# Nanobody design review: an Asp23/Gls24 family protein

The target is an Asp23/Gls24 family envelope stress response protein from Thermotogales.

Target sequence: MGNITISDNVISEIAYRSICSVYGVEPDDKEFKKLRKNISVERTPEDNVIINVKLEAPYGENILEFSKNIMKTITENVSQMTEKVVEAVNVVVIGVSEREFNKNS

Starting nanobody, numbered sequentially rather than by an antibody scheme: ELQLVESGGGLVQAGGSLTVSCAASGFTISDFNMGWSRQAPGKERELVAAILLFGNTYYADTVKGRFTISRDNAKNTLYLQMNSLKPEDTAMYYCAKLRGFYTLDGAYWGQGTQVTVSG

Computed backbone of the complex, before any changes:
């Protein structure tokens, strides 16, 4: 039979949708679509996955806890869908967003 | 406008079964981590089950093997099948749009549906 190869673009899209879920934003949100440019995927020699994300933390939230939630959600979804080992998810918080996310807590 | 409407609660005898439902509107449930939480009188709200974007599920130890979370994406509806119910399962059950899958922090939830297990 043939082989199955999972592209970095597929992994990046899974990561993007995971991020949108944590923010509470639909994936087709026009402003949030630009976040795709801030996601990169690397492969190790073992074909493991490293995912790098630059994002703005929601105003008024604990940045570390928010970032951990992002990292855990990306790891779980990528691992489940691709069955690849996610070696790391690196989050760089580049600012704090004034946009309102998820008003009911 | 986001809305979560729970239904299907009621009174059931110990050892019985019950399914609760949550109709969602204003968003697509398959785009988010979804879950069920519960709160018994005098206790903190706890997450009992979660379903992630691509179908992976998590359960609290107290309900593992007895409860099953599922969803119908076409109906935009979340379900919790509860089997082998015990009096300690008595609680208000809330459908939740989760920000994570291990915490209720920042979650959006509905008004809840009461489940009472007698005997």
């Amino acid at each position: 039979m043939g082989n199955i190869t999972i592209s970095d673009n597929v992994i990046s899209e899974i990561a993007y949708r995971s991020i949108c879920s944590v923010y509470g934003v639909e994936p087709d949100d026009k402003e949030f679509k630009k976040l795709r440019k801030n996601i990169s995927v690397e492969r190790t020699p073992e074909d493991n996955v490293i995912i790098n994300v630059k994002l703005e933390a929601p105003y008024g939230e604990n940045i570390l806890e928010f970032s951990k939630n992002i990292m855990k959600t990306i790891t779980e979804n990528v691992s489940q869908m691709t069955e690849k080992v996610v070696e790391a998810v690196n989050v760089v918080v580049i600012g704090v967003s004034e946009r309102e996310f998820n008003k009911n807590s | 406008e986001l809305q979560l409407v729970e239904s299907g609660g009621g009174l059931v005898q110990a050892g019985g079964s019950l399914t609760v439902s949550c109709a969602a509107s204003g968003f697509t449930i398959s785009d988010f981590n979804m879950g069920w939480s519960r709160q018994a009188p005098g206790k903190e709200r706890e997450l009992v089950a979660a379903i992630l974007l691509f179908g992976n599920t998590y359960y609290a130890d107290t309900v593992k093997g007895r409860f099953t979370i599922s969803r119908d994406n076409a109906k935009n509806t979340l379900y919790l099948q509860m089997n082998s119910l015990k009096p300690e399962d008595t609680a208000m059950y809330y459908c939740a749009k989760l920000r994570g899958f291990y915490t209720l922090d920042g979650a959006y939830w509905g008004q809840g549906t009461q489940v009472t297990v007698s005997g």

All structures and outcomes here are computed predictions, with no experimental confirmation.

## The CDR1 and CDR3 loops

When N33V is introduced into CDR1 of the starting nanobody, predicted binding declines. Neither version can be placed reliably on the target, so no contact explains the result. The starting sequence remains the template, meaning the best design so far, on which each mutant is built.

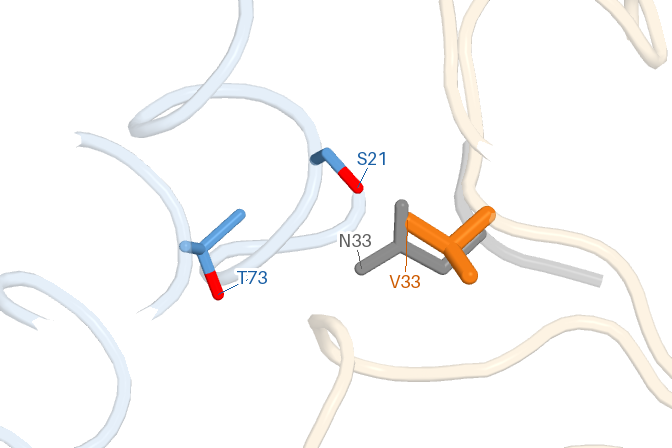
N33V with target S21 and T73, showing the old side chain in gray, the new one in orange and target residues in blue. Here and below, any dashes link polar atoms that lie close in one sampled model; the discussion ignores those that don't recur across predictions.

Per the model, binding after F32Y, also in CDR1, moves downward relative to the template. The placement is uncertain with or without the added hydroxyl, leaving the cause open, and the mutation is dropped.

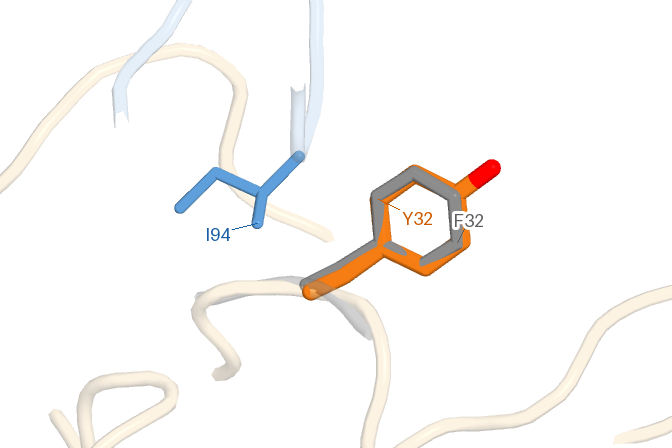
F32Y with target I94, the old binder laid onto the new pose.

Owing to G106N in CDR3, the predicted complex strengthens greatly. The nanobody now takes a defined position, with its N106 resting against target E61. Asparagine adds a polar side chain and restricts the backbone more than glycine, and either could help settle the loop. This mutant becomes the template.

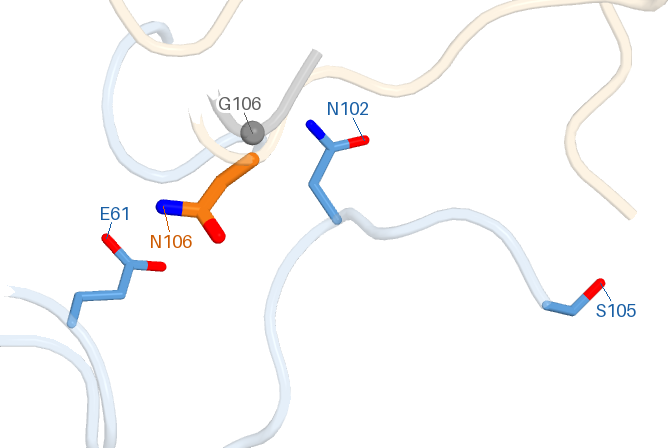
G106N with target E61, N102 and S105.

## Aromatic side chains across the loops

When F54L and Y58W are introduced together into CDR2, predicted binding declines sharply. In the template, F54 lies against target I14, N77 and M81, a largely hydrophobic patch, while Y58 touches and hydrogen-bonds to target E76. The mutant has no dependable placement and is discarded. Leucine may underfill the patch and tryptophan lacks the hydroxyl, but their effects cannot be separated.

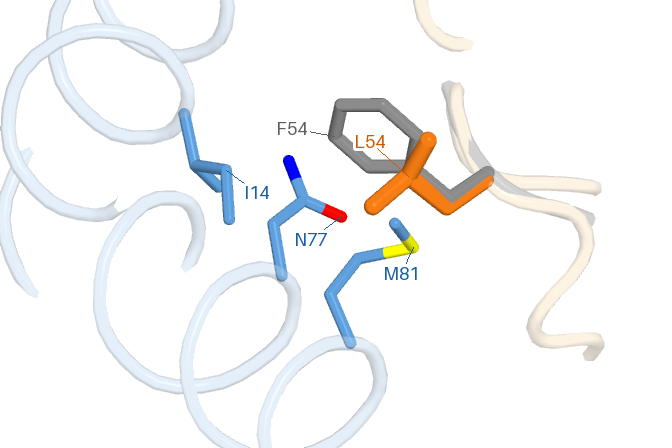
F54L with target I14, N77 and M81, the mutant laid onto the earlier design's pose.

Modelled binding after F32S moves far downward. The template's F32 ring covers target S21, G24, V25 and E26, where a helix gives way to a loop. Serine is probably too small to cover this surface, and the nanobody's position becomes uncertain again. F32 stays.

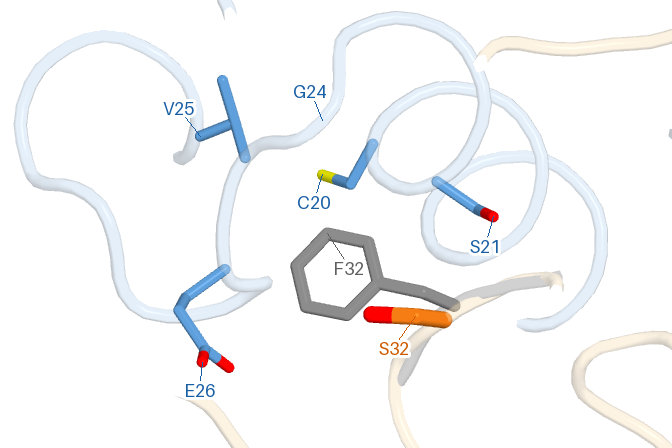
F32S with target S21 and G24 to E26, the mutant laid onto the earlier design's pose.

With F101R in CDR3, the predicted complex weakens greatly. Binder F101 leans on target K72 and E76, whereas the mutant finds no reliable position. Although arginine could in principle pair with the glutamate, this site seems to prefer a ring against the carbon stems of those charged side chains. The template is kept.

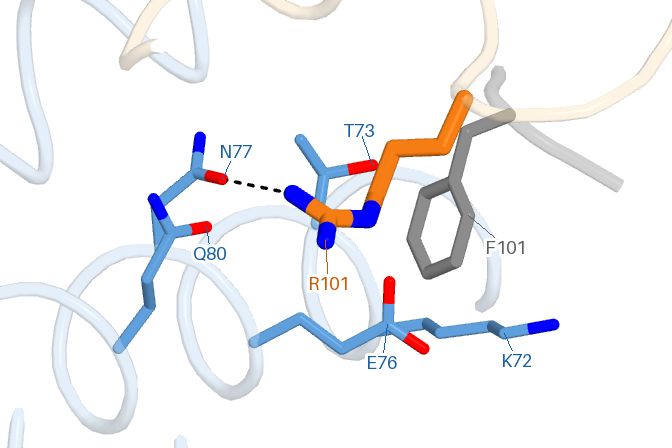
F101R with target K72, T73 and E76.

## CDR1 and the middle of CDR3

When D31H is introduced, predicted binding improves. Binder D31 forms a salt bridge with target R17 but also sits near the like charge of target E26. Histidine gives up the bridge, hydrogen-bonds to E26 and keeps the contact with target P27. Replacing a repulsion with a hydrogen bond appears to outweigh the lost ion pair, and H31 joins the template.

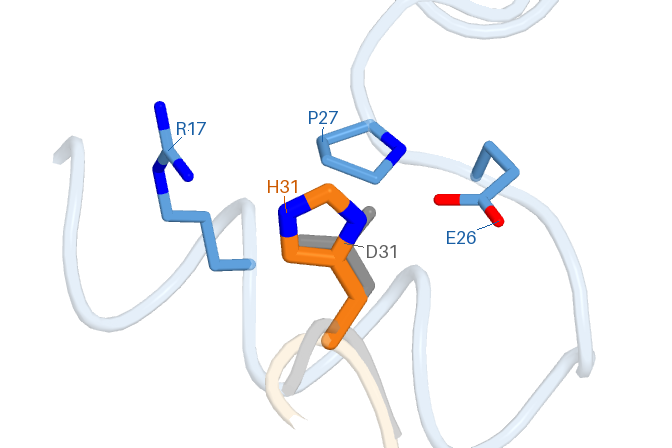
D31H with target R17, E26 and P27.

Per the model, binding after F32Y on this template moves steeply downward. Tyrosine touches the same target residues as phenylalanine and adds hydrogen bonds to target E26 and the backbone of V25 and E26. The contacts therefore do not explain the loss, though stripping water from the hydroxyl may cost more than those bonds return. F32 is retained.

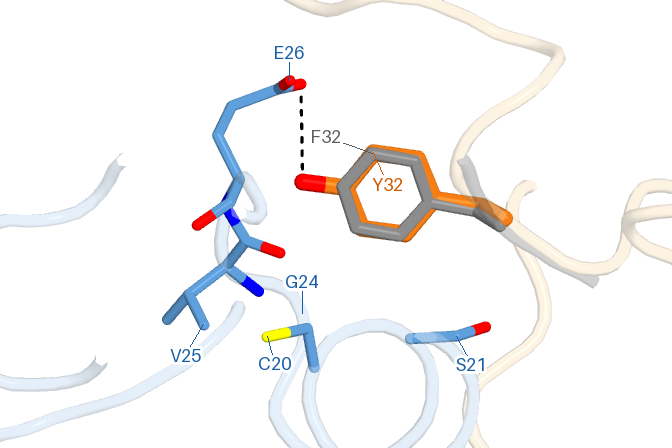
F32Y with target S21, G24, V25 and E26.

Owing to N33V and F101Y together, the predicted complex strengthens. Binder N33 has a backbone hydrogen bond to target S21, which V33 only grazes. Binder Y101 preserves the packing against target K72 and E76 and gains backbone hydrogen bonds to target N69 and T73, while the backbone of binder R99 also bonds to N69. CDR3 may be better seated, but neither mutation can be credited alone. Both enter the template.

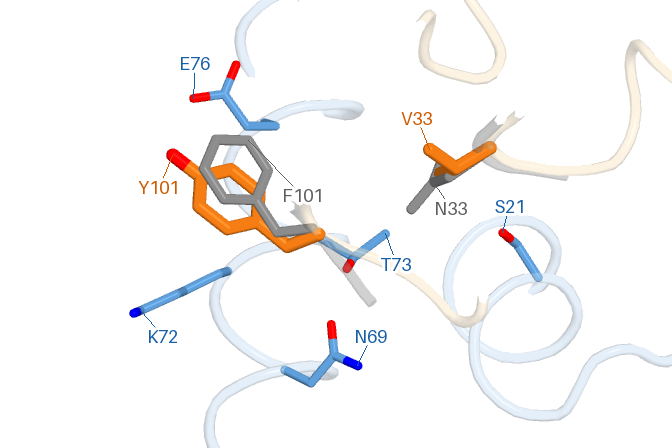
F101Y and N33V with target S21, N69, K72, T73 and E76.

## Around target E76, the S21 region and the C-terminal tail

When Y58K is introduced into CDR2, predicted binding holds steady. Binder Y58 has no lasting target contact in this template, and lysine forms a salt bridge with target E76. Meanwhile, binder Y102 replaces Y101 against target K72, Y101 loses its bond to target N69, and binder L2 leaves target N102. Gains and losses may cancel, and the template keeps Y58.

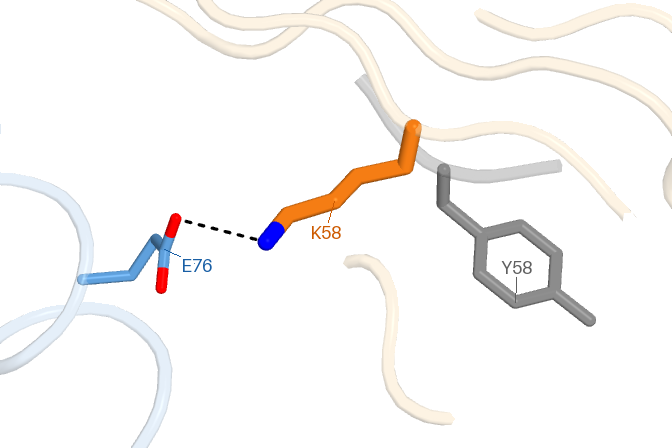
Y58K with target E76.

Modelled binding after the reversion N106G moves downward. Binder N106 by now touches and hydrogen-bonds to K103 in the target's tail, while glycine makes no consistent contact. Binder L2 also parts from target N102, binder R99 from target Y23, and binder Y101 loses its bond to target N69. Asparagine seems to support the interface beyond its own contacts, and it stays.

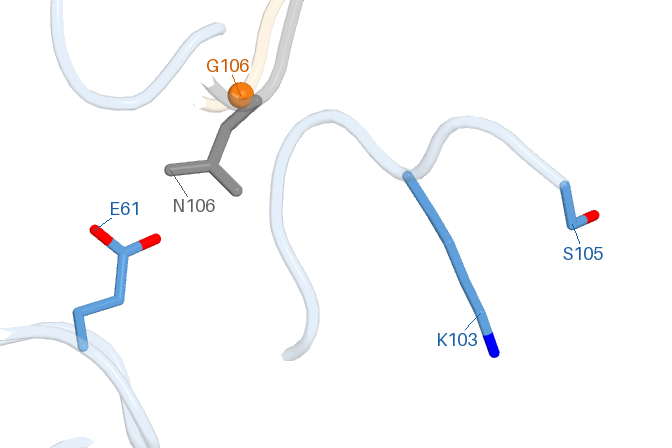
N106G with target E61, K103 and S105.

With F32S in the current template, the predicted complex weakens greatly. Serine merely brushes target S21 and gives up the ring's contacts with G24 through E26. Binder G100 gains a backbone hydrogen bond to target T73, but binder L2, L53 and K97 lose their packing against target N102, R17 and G24, respectively. The ring probably helps position the neighboring loops, and it is kept.

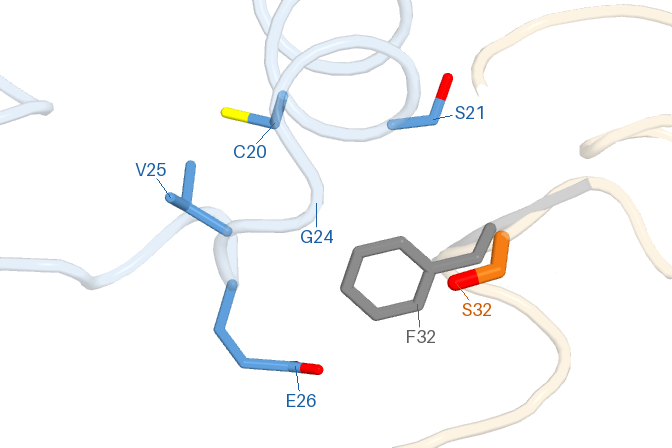
F32S with target S21, G24, V25 and E26.

When N56R is introduced into CDR2, predicted binding declines. Binder N56 hydrogen-bonds to target E76 and touches Q80; arginine lies against both and forms a salt bridge with E76. Binder Y102 reaches target K72, but hydrogen bonds disappear from binder Y101 to target N69 and T73, and from binder N106 to target K103. The longer side chain may displace CDR3, and the mutant is set aside.

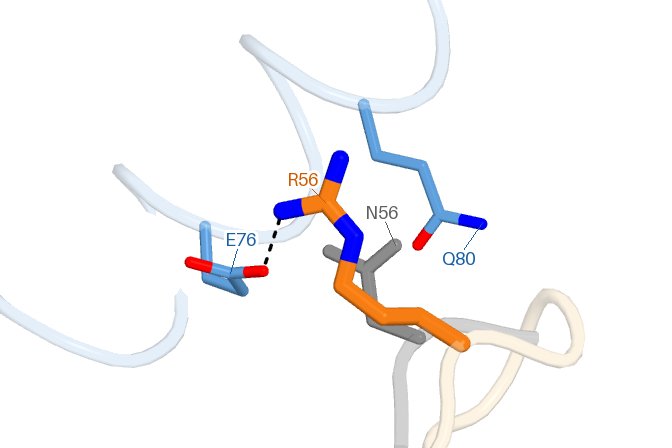
N56R with target E76 and Q80.

## CDR3 and its neighboring loops

Per the model, binding after K97N and T103L, both in CDR3, moves far downward. Binder K97 lies against target G24 and hydrogen-bonds to its backbone and to target N102, whereas the shorter asparagine holds no contact. Binder L103 packs against target N69, which T103 hardly reaches. Binder L53 and Y102 gain packing too, but binder N56 loses its bond to target E76 and binder N106 releases target K103. Losing lysine's reach is a plausible cause, though it is not isolated. Neither mutation is kept.

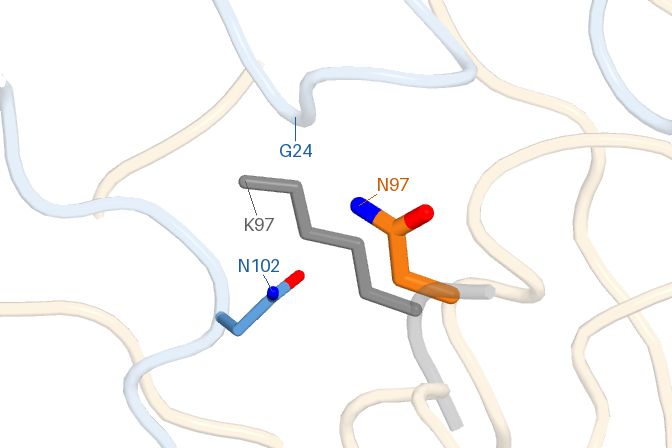
K97N with target G24 and N102.

Owing to T103G, the predicted complex weakens. Only a faint contact with target N69 is lost locally. Elsewhere, binder Y102 gains target K72, but binder L2 and K97 lose packing and binder N56 loses its bond to target E76. Glycine may make CDR3 too flexible, and the template keeps T103.

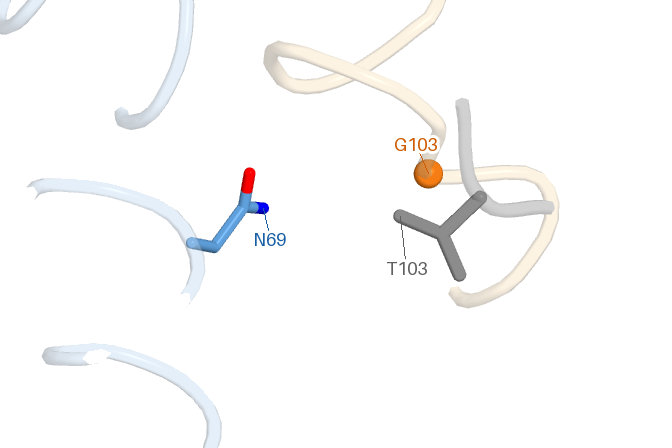
T103G with target N69.

When R99L is introduced into CDR3, predicted binding declines sharply. Arginine runs along target V22 and Y23, hydrogen-bonds to the V22 backbone and forms a salt bridge with target E61. Leucine keeps just the backbone bond to target N69 and touches target N102 instead, while binder L2 and N106 detach from the tail. The site appears to need arginine's length and charged tip, and R99 stays.

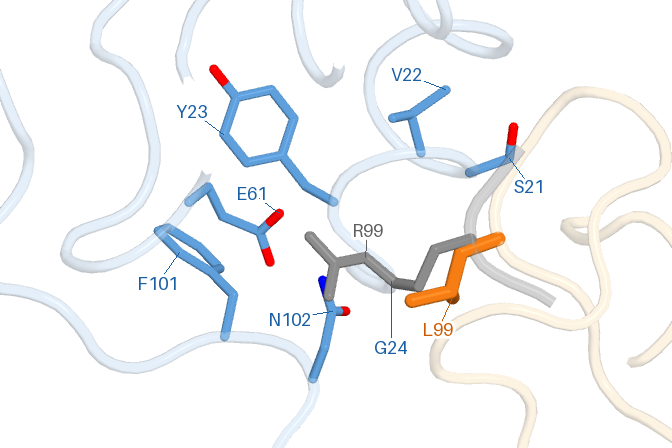
R99L with target V22, Y23, E61 and N102.

Modelled binding after L52V in CDR2 moves downward. Leucine rests on target E76, while valine only skims target N77 and Q80. Both are hydrophobic, so the shorter reach is the likely cause. The template is unchanged.

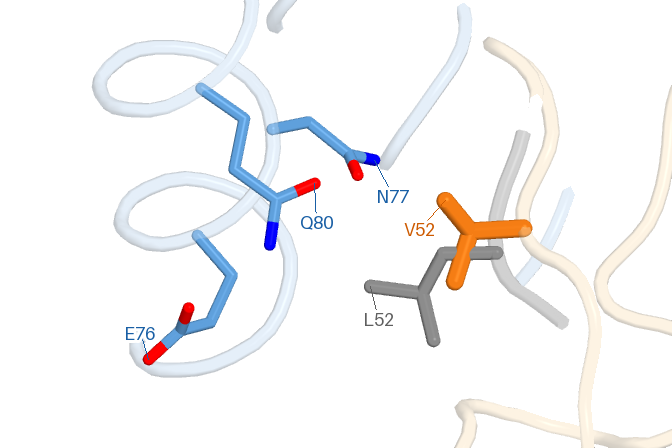
L52V with target E76, N77 and Q80.

With F32Y and N56V together, the predicted complex weakens greatly. Binder Y32 hydrogen-bonds to target E26 and the backbone of G24 and V25, but its packing shrinks to S21 and G24. Binder V56 still touches target Q80 but loses the bond to E76. Binder K97 also leaves target G24, and binder L2 leaves target N102. Since F32Y is harmful alone in earlier templates, valine's share is unclear. Both are dropped.

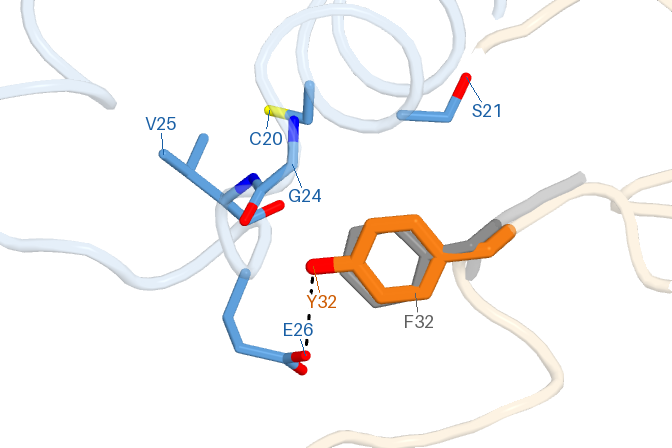
F32Y with target S21, G24, V25 and E26.

When A107S is introduced into CDR3, predicted binding holds steady. Alanine shares a backbone-to-backbone hydrogen bond with target N104, whereas serine only brushes target N102. That bond may contribute little, and the template keeps A107.

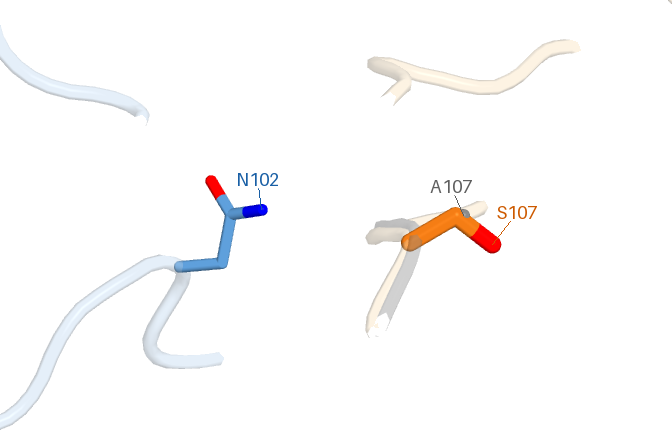
A107S with target N102.

## The whole interface

The best design carries D31H, N33V, F101Y and G106N, and its predicted binding is far better than that of the starting nanobody.

Final sequence: ELQLVESGGGLVQAGGSLTVSCAASGFTISHFVMGWSRQAPGKERELVAAILLFGNTYYADTVKGRFTISRDNAKNTLYLQMNSLKPEDTAMYYCAKLRGYYTLDNAYWGQGTQVTVSG

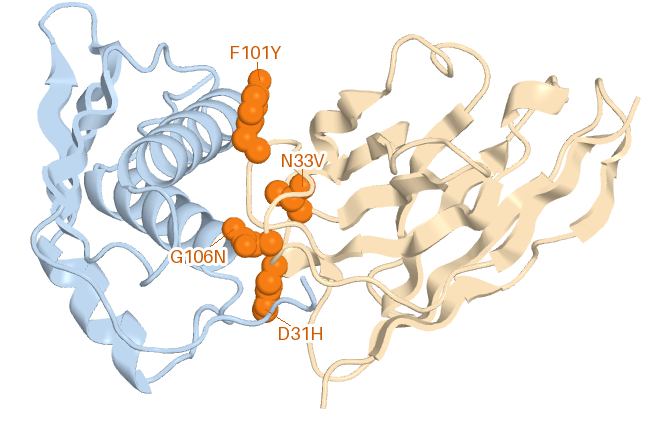
The final complex, with the target pale blue, the binder pale orange and side chains that differ from the start as orange spheres.

In CDR1, the predictions favor phenylalanine at binder position 32, covering target S21 and G24 through E26, and histidine over aspartate at 31, beside target E26. In CDR2, they favor leucine at 52 and asparagine at 56 against target E76. Binder F54 covers target I14, N77 and M81, although no single mutant isolates its value.

In CDR3, they favor arginine at 99, reaching target V22, Y23 and E61, an aromatic ring at 101 against target K72 and E76, and asparagine at 106 beside target K103. Lysine at 97 probably helps by spanning target G24 and N102. Binder Y108 and W109 also line the target's tail but are untested.

The predictions argue against shrinking or hydroxylating binder F32, shortening L52, replacing R99 with leucine, or placing glycine at 103 or 106. Extra positive charge near target E76 brings no predicted gain at binder position 56, 58 or 101, so a new salt bridge should be weighed against the contacts it displaces.